Client: The target is a RelE/ParE family toxin of a type II toxin-antitoxin system, from unclassified Candidatus Bathyarchaeota: MNRKYRIEFTPRFRRRFKALSRDVQVRILRKVKLLQDDPYLGKPLRGEWRGIYSLRIGNFRVLYQLKDDCVFLLTVAHRKRIYQRQS

The starting design is a 94-residue minibinder: MDLFEEIEDLVEDAERKSGEERRKIIEYLALVIKELGEIFYAGGQVELLKELKNLLKRQAKKVKNPALKKTLERGYRAIKRAIKKYKAKMAAAQ

Structure prediction before any mutation:
Amino acid sequence: MNRKYRIEFTPRFRRRFKALSRDVQVRILRKVKLLQDDPYLGKPLRGEWRGIYSLRIGNFRVLYQLKDDCVFLLTVAHRKRIYQRQS
Amino acid sequence: MDLFEEIEDLVEDAERKSGEERRKIIEYLALVIKELGEIFYAGGQVELLKELKNLLKRQAKKVKNPALKKTLERGYRAIKRAIKKYKAKMAAAQ
Repeated sequence: MNRKYRIEFTPRFRRRFKALSRDVQVRILRKVKLLQDDPYLGKPLRGEWRGIYSLRIGNFRVLYQLKDDCVFLLTVAHRKRIYQRQS
Repeated sequence: MDLFEEIEDLVEDAERKSGEERRKIIEYLALVIKELGEIFYAGGQVELLKELKNLLKRQAKKVKNPALKKTLERGYRAIKRAIKKYKAKMAAAQ
């Protein structure tokens, strides 16, 4: 069986993921598996977010980046907060 | 890894709780183990599979609740099989 995309759970993603409800966490993991087959499933972003993709899970968005054979999960938050500047 | 820490927290929580609340935590734990195992296998991330396997074995030895222990043991065996399958795949590809 050919290797699919690797998934890298970045520290910021992990922190935000841990704060989500259990139901949302499972839904995210299932959708992340789909990225391993089709990493272009998310919507490509523009402007200052160029090169980043946004994956929809209900009212939440997972931002991710593609590099080589790897999907880097960058962050996750509610759609109303995902594009706000944070530190 | 924070995701493995989450599994440890779920196991501890399931031991403390009872009734329907415990059943829901065990169900969620089983789903997380399955999803992570499949993600790591598909990506060829065998070292993460090994870490998950070892965690599940340690947790299964510690817990008292029969349903929780069974879930951890089933998870352990499933991840162990996935590692074997991956190694066989790599050997065949040489």

What is the site like?

Consultant: The binder's first two helices cover a hydrophobic patch of target Ile7, Phe9, Phe17, Val26 and Leu29, bordered by arginines and lysines. All structures and binding outcomes here are predictions, untested by experiment.

Client: The first trial changes binder glutamate 35 to arginine and glycine 44 to asparagine. What happens?

Consultant: Glu35, in helix 2, lies against target Leu29 and forms salt bridges with Arg30 and Lys33; the binder's loop residue Gly44 has no steady partner. The variant is expected to be a far weaker binder, and cannot be placed reliably. Charge repulsion is plausible, though either change could be responsible.

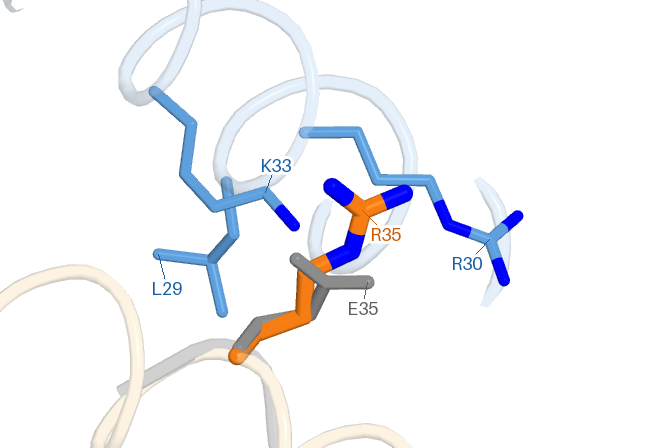
Glutamate 35 to arginine, overlaid on the earlier pose, with the old side chain gray, the new one orange, and target Leu29, Arg30 and Lys33 blue. Throughout, dashed lines are the polar contacts of just the one model drawn; some don't hold up in repeat predictions, and the text doesn't count them.

Client: What about glutamate 35 to lysine alone, at that same spot?

Consultant: Again a far weaker binder is expected, with no dependable pose. A positive charge probably sits badly beside target Arg30 and Lys33.

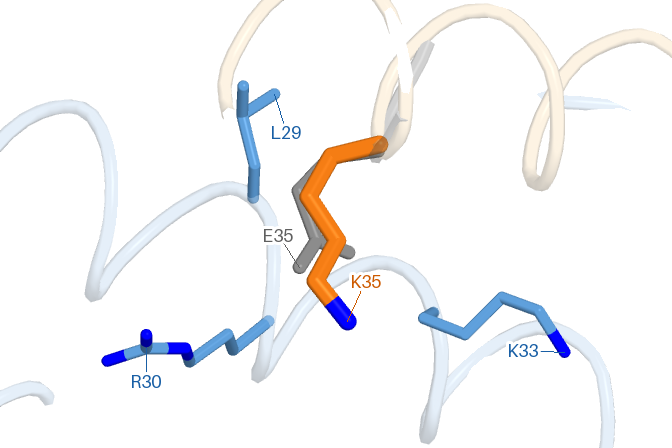
Glutamate 35 to lysine, with target Leu29, Arg30 and Lys33.

Client: And aspartate 13 to glutamate with tyrosine 28 to tryptophan?

Consultant: Asp13, in helix 1, pairs with target Arg22. Binder Tyr28 rests on target Arg22 and Val26 and hydrogen-bonds to Gln25. This is expected to be a weaker binder. Glu13 keeps the salt bridge, while Trp28 retains only target Arg22, suggesting that the larger ring fits less well.

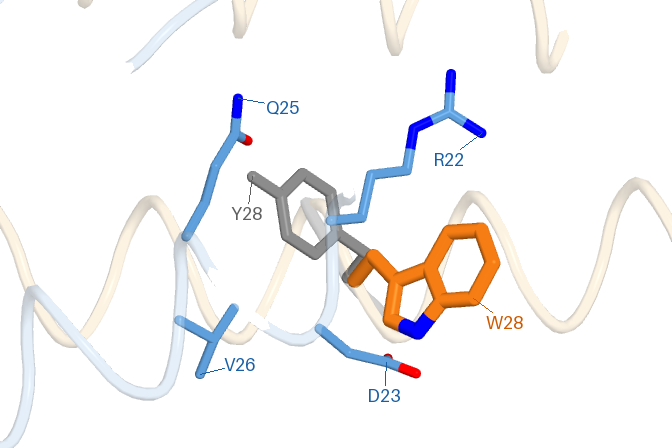
Tyrosine 28 to tryptophan, with target Arg22, Asp23, Gln25 and Val26.

Client: How do aspartate 2 to serine and isoleucine 39 to valine fare?

Consultant: Asp2 forms a salt bridge with target Arg14. Binder Ile39, in helix 2, nestles against target Ile7, Leu29 and Lys33, and its backbone hydrogen-bonds to Gln36. Expect a much weaker binder. Ser2 only grazes Arg14, Val39 loses Leu29, and binder Met1 leaves target Phe9. This trial cannot apportion the blame.

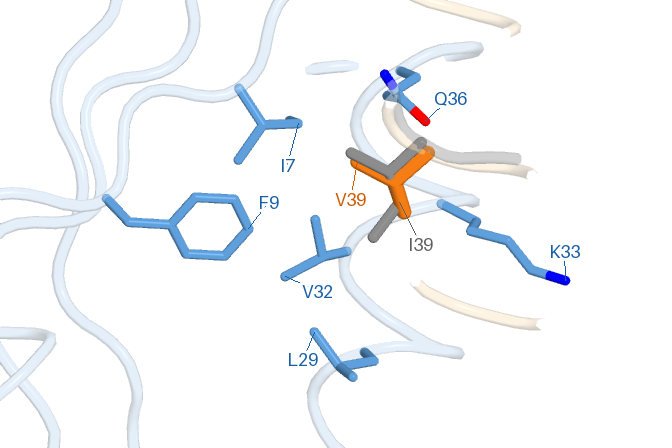
Isoleucine 39 to valine, with target Ile7, Leu29, Lys33 and Gln36.

Client: What does glutamine 45 to tryptophan do?

Consultant: Gln45, in a binder loop, leans on target Arg6 and hydrogen-bonds to the backbone of Ile7. The expected result is a far weaker binder, without a trustworthy pose. The bulky ring probably cannot reproduce the slender amide's bond.

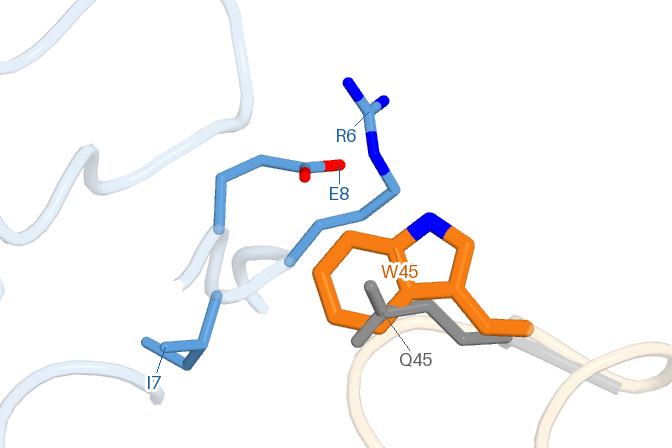
Glutamine 45 to tryptophan, overlaid on the earlier pose, with target Arg6, Ile7 and Glu8.

Client: And isoleucine 39 to leucine, where it meets target Ile7, Leu29 and Lys33?

Consultant: That is expected to be a much weaker binder. Leu39 touches target Leu29, Val32, Lys33 and Gln36 and keeps the backbone bond, but loses Ile7. The two side chains are equal in size, so the branching seems to matter.

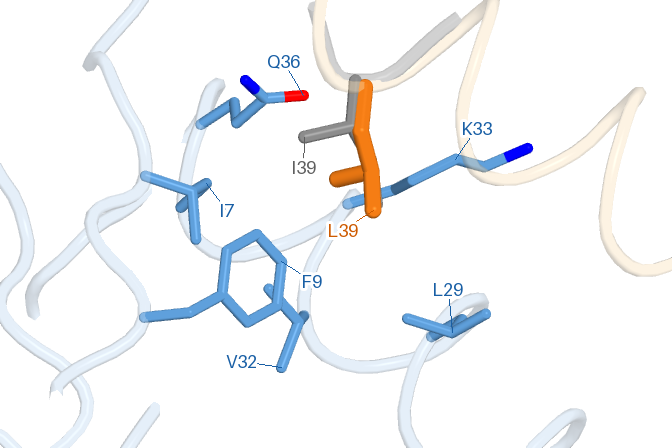
Isoleucine 39 to leucine, with target Ile7, Leu29, Val32, Lys33 and Gln36.

Client: What about glutamate 38 to glutamine with tyrosine 86 to tryptophan?

Consultant: Glu38 forms a salt bridge with target Lys33, while Tyr86, in binder helix 4, makes no lasting contact. The variant is expected to be about as strong a binder, so the start remains the working design. Gln38 hydrogen-bonds to Lys33, and binder Lys34 no longer sits near that like charge, which may offset the lost bridge. Trp86 stays unengaged.

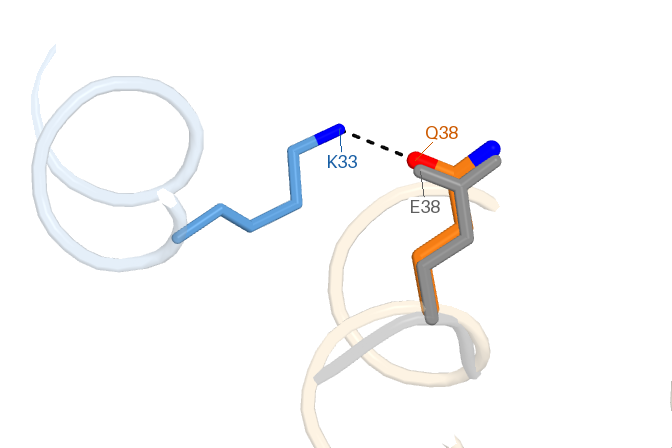
Glutamate 38 to glutamine, with target Lys33.

Client: And isoleucine 39 to valine by itself, between target Ile7 and Leu29?

Consultant: A far weaker binder is expected, even with Asp2 intact. Val39 keeps target Ile7, Lys33 and the Gln36 bond but misses Leu29, while binder Met1 picks up target Arg14. Taken with leucine, this suggests a pocket suited to isoleucine's particular shape.

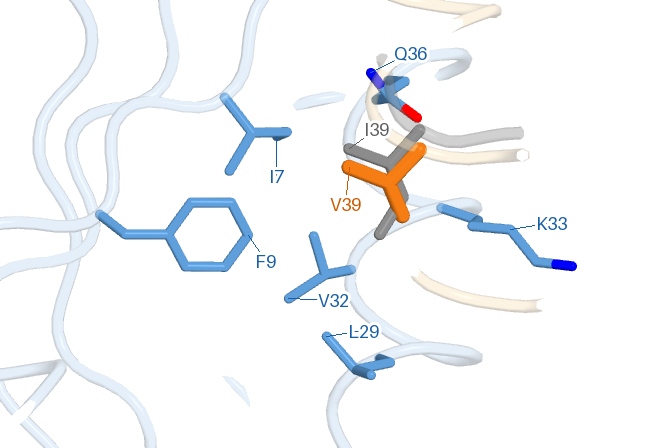
Isoleucine 39 to valine, with target Ile7, Phe9, Leu29 and Lys33.

Client: How does glycine 43 to aspartate turn out?

Consultant: Gly43, ending helix 2, just brushes target Lys4, Tyr5, Arg6 and Gln36. This is expected to be a far weaker binder, and no reliable placement emerges. Despite the positive neighbors, there may be too little room for a side chain, or the backbone may need glycine's flexibility.

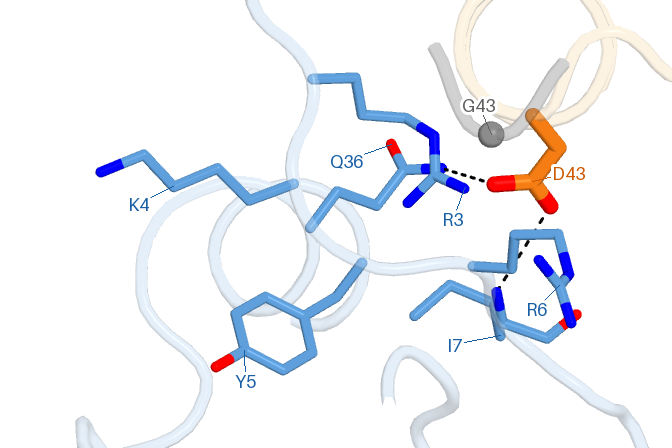
Glycine 43 to aspartate, with target Lys4, Tyr5, Arg6 and Gln36.

Client: Suppose glutamate 35 to alanine accompanies glycine 43 to aspartate?

Consultant: That replaces the partner of target Arg30 and Lys33 along with the glycine near Arg6. Expect a far weaker binder, again with an uncertain pose. Asp43 does that alone, so we learn little about Ala35.

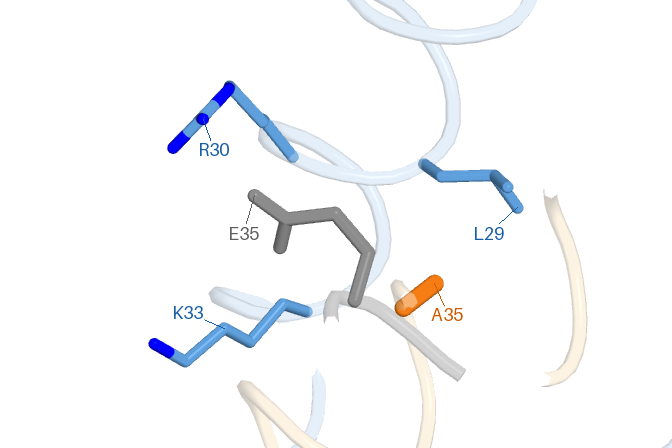
Glutamate 35 to alanine, with target Leu29, Arg30 and Lys33.

Client: What about alanine 42 to asparagine?

Consultant: Ala42, late in helix 2, touches target Lys4. The variant is expected to be a stronger binder and becomes the working design. Asn42 keeps that contact and adds packing and a hydrogen bond with target Gln36, probably because its amide reaches a polar partner that a methyl group cannot.

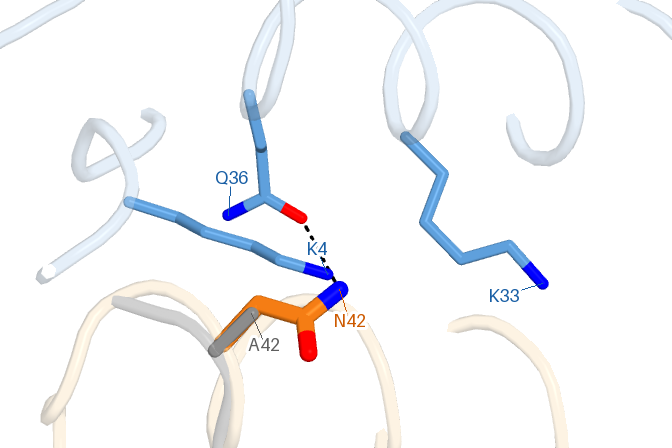
Alanine 42 to asparagine, with target Lys4, Lys33 and Gln36.

Client: And methionine 1 to asparagine with glutamate 27 to arginine?

Consultant: Met1, at the binder's tip, rests on target Phe9; Glu27, in binder helix 2, has no steady partner. A stronger binder is expected, and both changes carry forward. Asn1 skims target Arg14, and Arg27 stays unengaged. Binder Leu3 and Glu6 gain contact with target Arg14 and Gln25 respectively, while binder Asp2 loses its salt bridge and Tyr28 its hydrogen bond. These contacts do not clearly explain the gain.

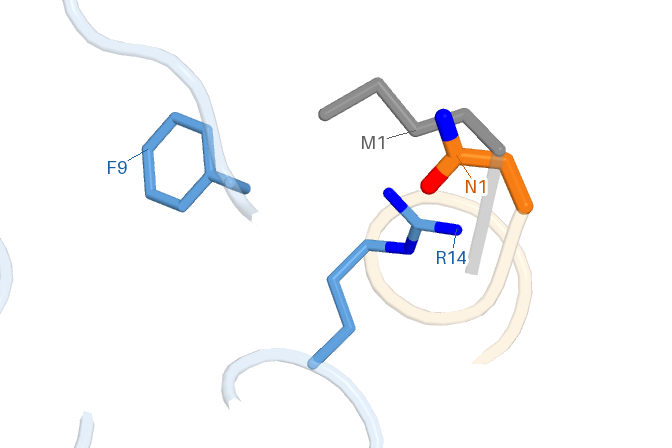
Methionine 1 to asparagine, with target Phe9 and Arg14.

Client: How does aspartate 13 to glutamate do alone, at the salt bridge to target Arg22?

Consultant: It is expected to be a comparable binder, so the working design keeps Asp13. The bridge persists, and target Gln25 regains its bond with binder Tyr28 while losing binder Glu6. Either acid seems to serve, which points to Trp28 as the likelier problem in the earlier pairing.

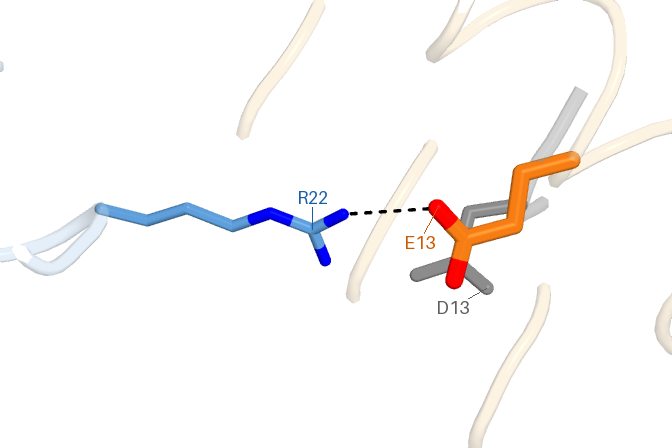
Aspartate 13 to glutamate, with target Arg22.

Client: What of phenylalanine 40 to methionine with glutamine 45 to histidine?

Consultant: Phe40, in helix 2, lightly touches target Phe9, and Gln45 holds target Arg6 and the Ile7 backbone. The pair is expected to give a much weaker binder. Met40 has no stable contact, His45 keeps Arg6 without the backbone bond, and binder Leu3 leaves target Arg14. Losing that bond would fit the Trp45 result, though neither change is isolated.

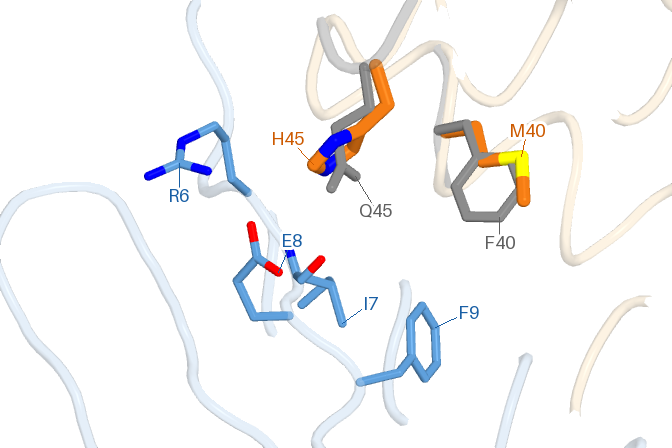
Glutamine 45 to histidine and phenylalanine 40 to methionine, with target Arg6, Ile7, Glu8 and Phe9.

Client: And glutamate 6 to isoleucine with glutamate 35 to tyrosine?

Consultant: Glu6, in helix 1, touches target Gln25; Glu35 lies on target Leu29 and pairs with Arg30 and Lys33. This is expected to be a stronger binder, and both changes join the working design. Ile6 meets target Phe17, Lys18 and Gln25, while Tyr35 covers target Val26, Leu29 and Arg30. Binder Asp13, Val32 and Glu38 also gain packing. Better nonpolar coverage probably outweighs the salt bridges lost at position 35 and between binder Asp9 and target Lys18, but neither change can take sole credit.

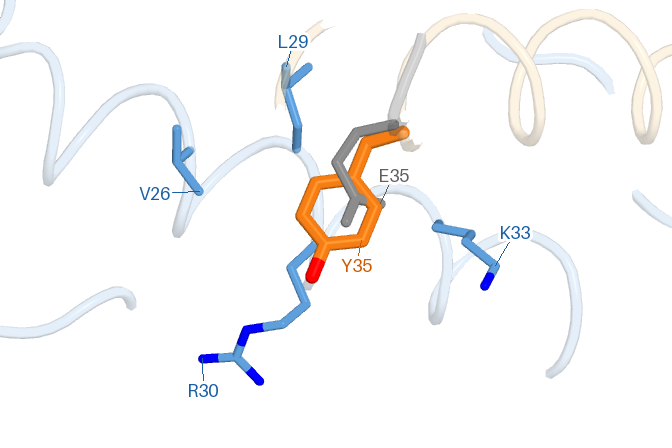
Glutamate 35 to tyrosine, with target Val26, Leu29, Arg30 and Lys33.

Client: What about aspartate 2 to tyrosine with glycine 43 to alanine?

Consultant: Asp2 now only skims target Arg14, and Gly43 brushes target Tyr5, Arg6 and Gln36. A far weaker binder is expected. Tyr2 settles against Arg14 and Ala43 against Arg6, but binder Asn42 loses its packing with target Gln36, and binder Gln45 its bond to target Ile7. Even a methyl at position 43 may displace its neighbors, although Tyr2 could contribute.

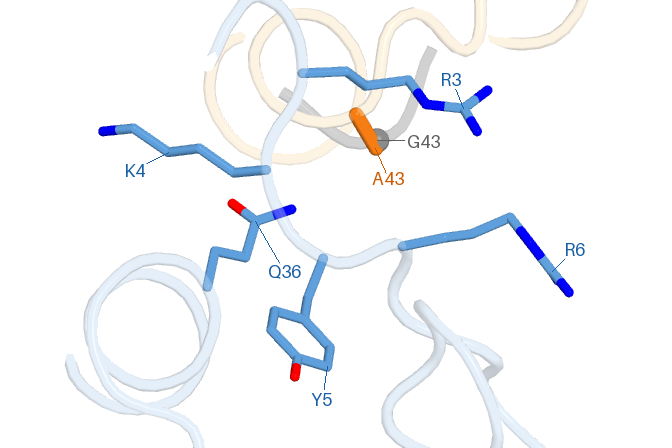
Glycine 43 to alanine, with target Tyr5, Arg6 and Gln36.

Client: Which design comes out best overall?

Consultant: The one carrying Asn1, Ile6, Arg27, Tyr35 and Asn42, which has a confidently modelled interface and is expected to be a far stronger binder than the start: NDLFEIIEDLVEDAERKSGEERRKIIRYLALVIKYLGEIFYNGGQVELLKELKNLLKRQAKKVKNPALKKTLERGYRAIKRAIKKYKAKMAAAQ

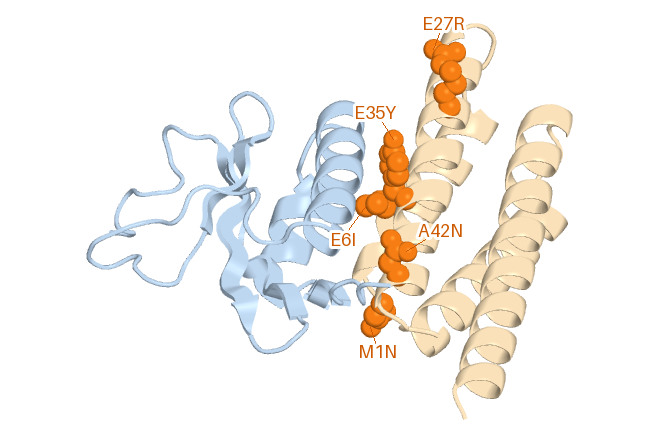
The whole final complex, with the target pale blue, the binder pale orange, and side chains that differ from the start as orange spheres.

Client: So what does this target want from a binder?

Consultant: The predictions favor a closely fitted hydrophobic center. Binder Ile39 sits against target Ile7 and, in the final model, Phe9. Binder Leu3 and Ile6 cover target Phe17, the rings of binder Tyr28 and Tyr35 cover target Val26, and binder Val32 and Leu36 meet target Leu29. Around this they favor acids at binder positions 5 and 13, facing target Lys18 and Arg22, and glutamate or glutamine at 38, facing Lys33. Amides suit positions 42 and 45, bonding to target Gln36 and the Ile7 backbone, with glycine kept at 43.

They disfavor positive charge at 35, valine or leucine at 39, aspartate at 43 and tryptophan at 45. Tryptophan at 28, alanine at 43 and histidine at 45 also look unfavorable, though that evidence comes only from paired changes.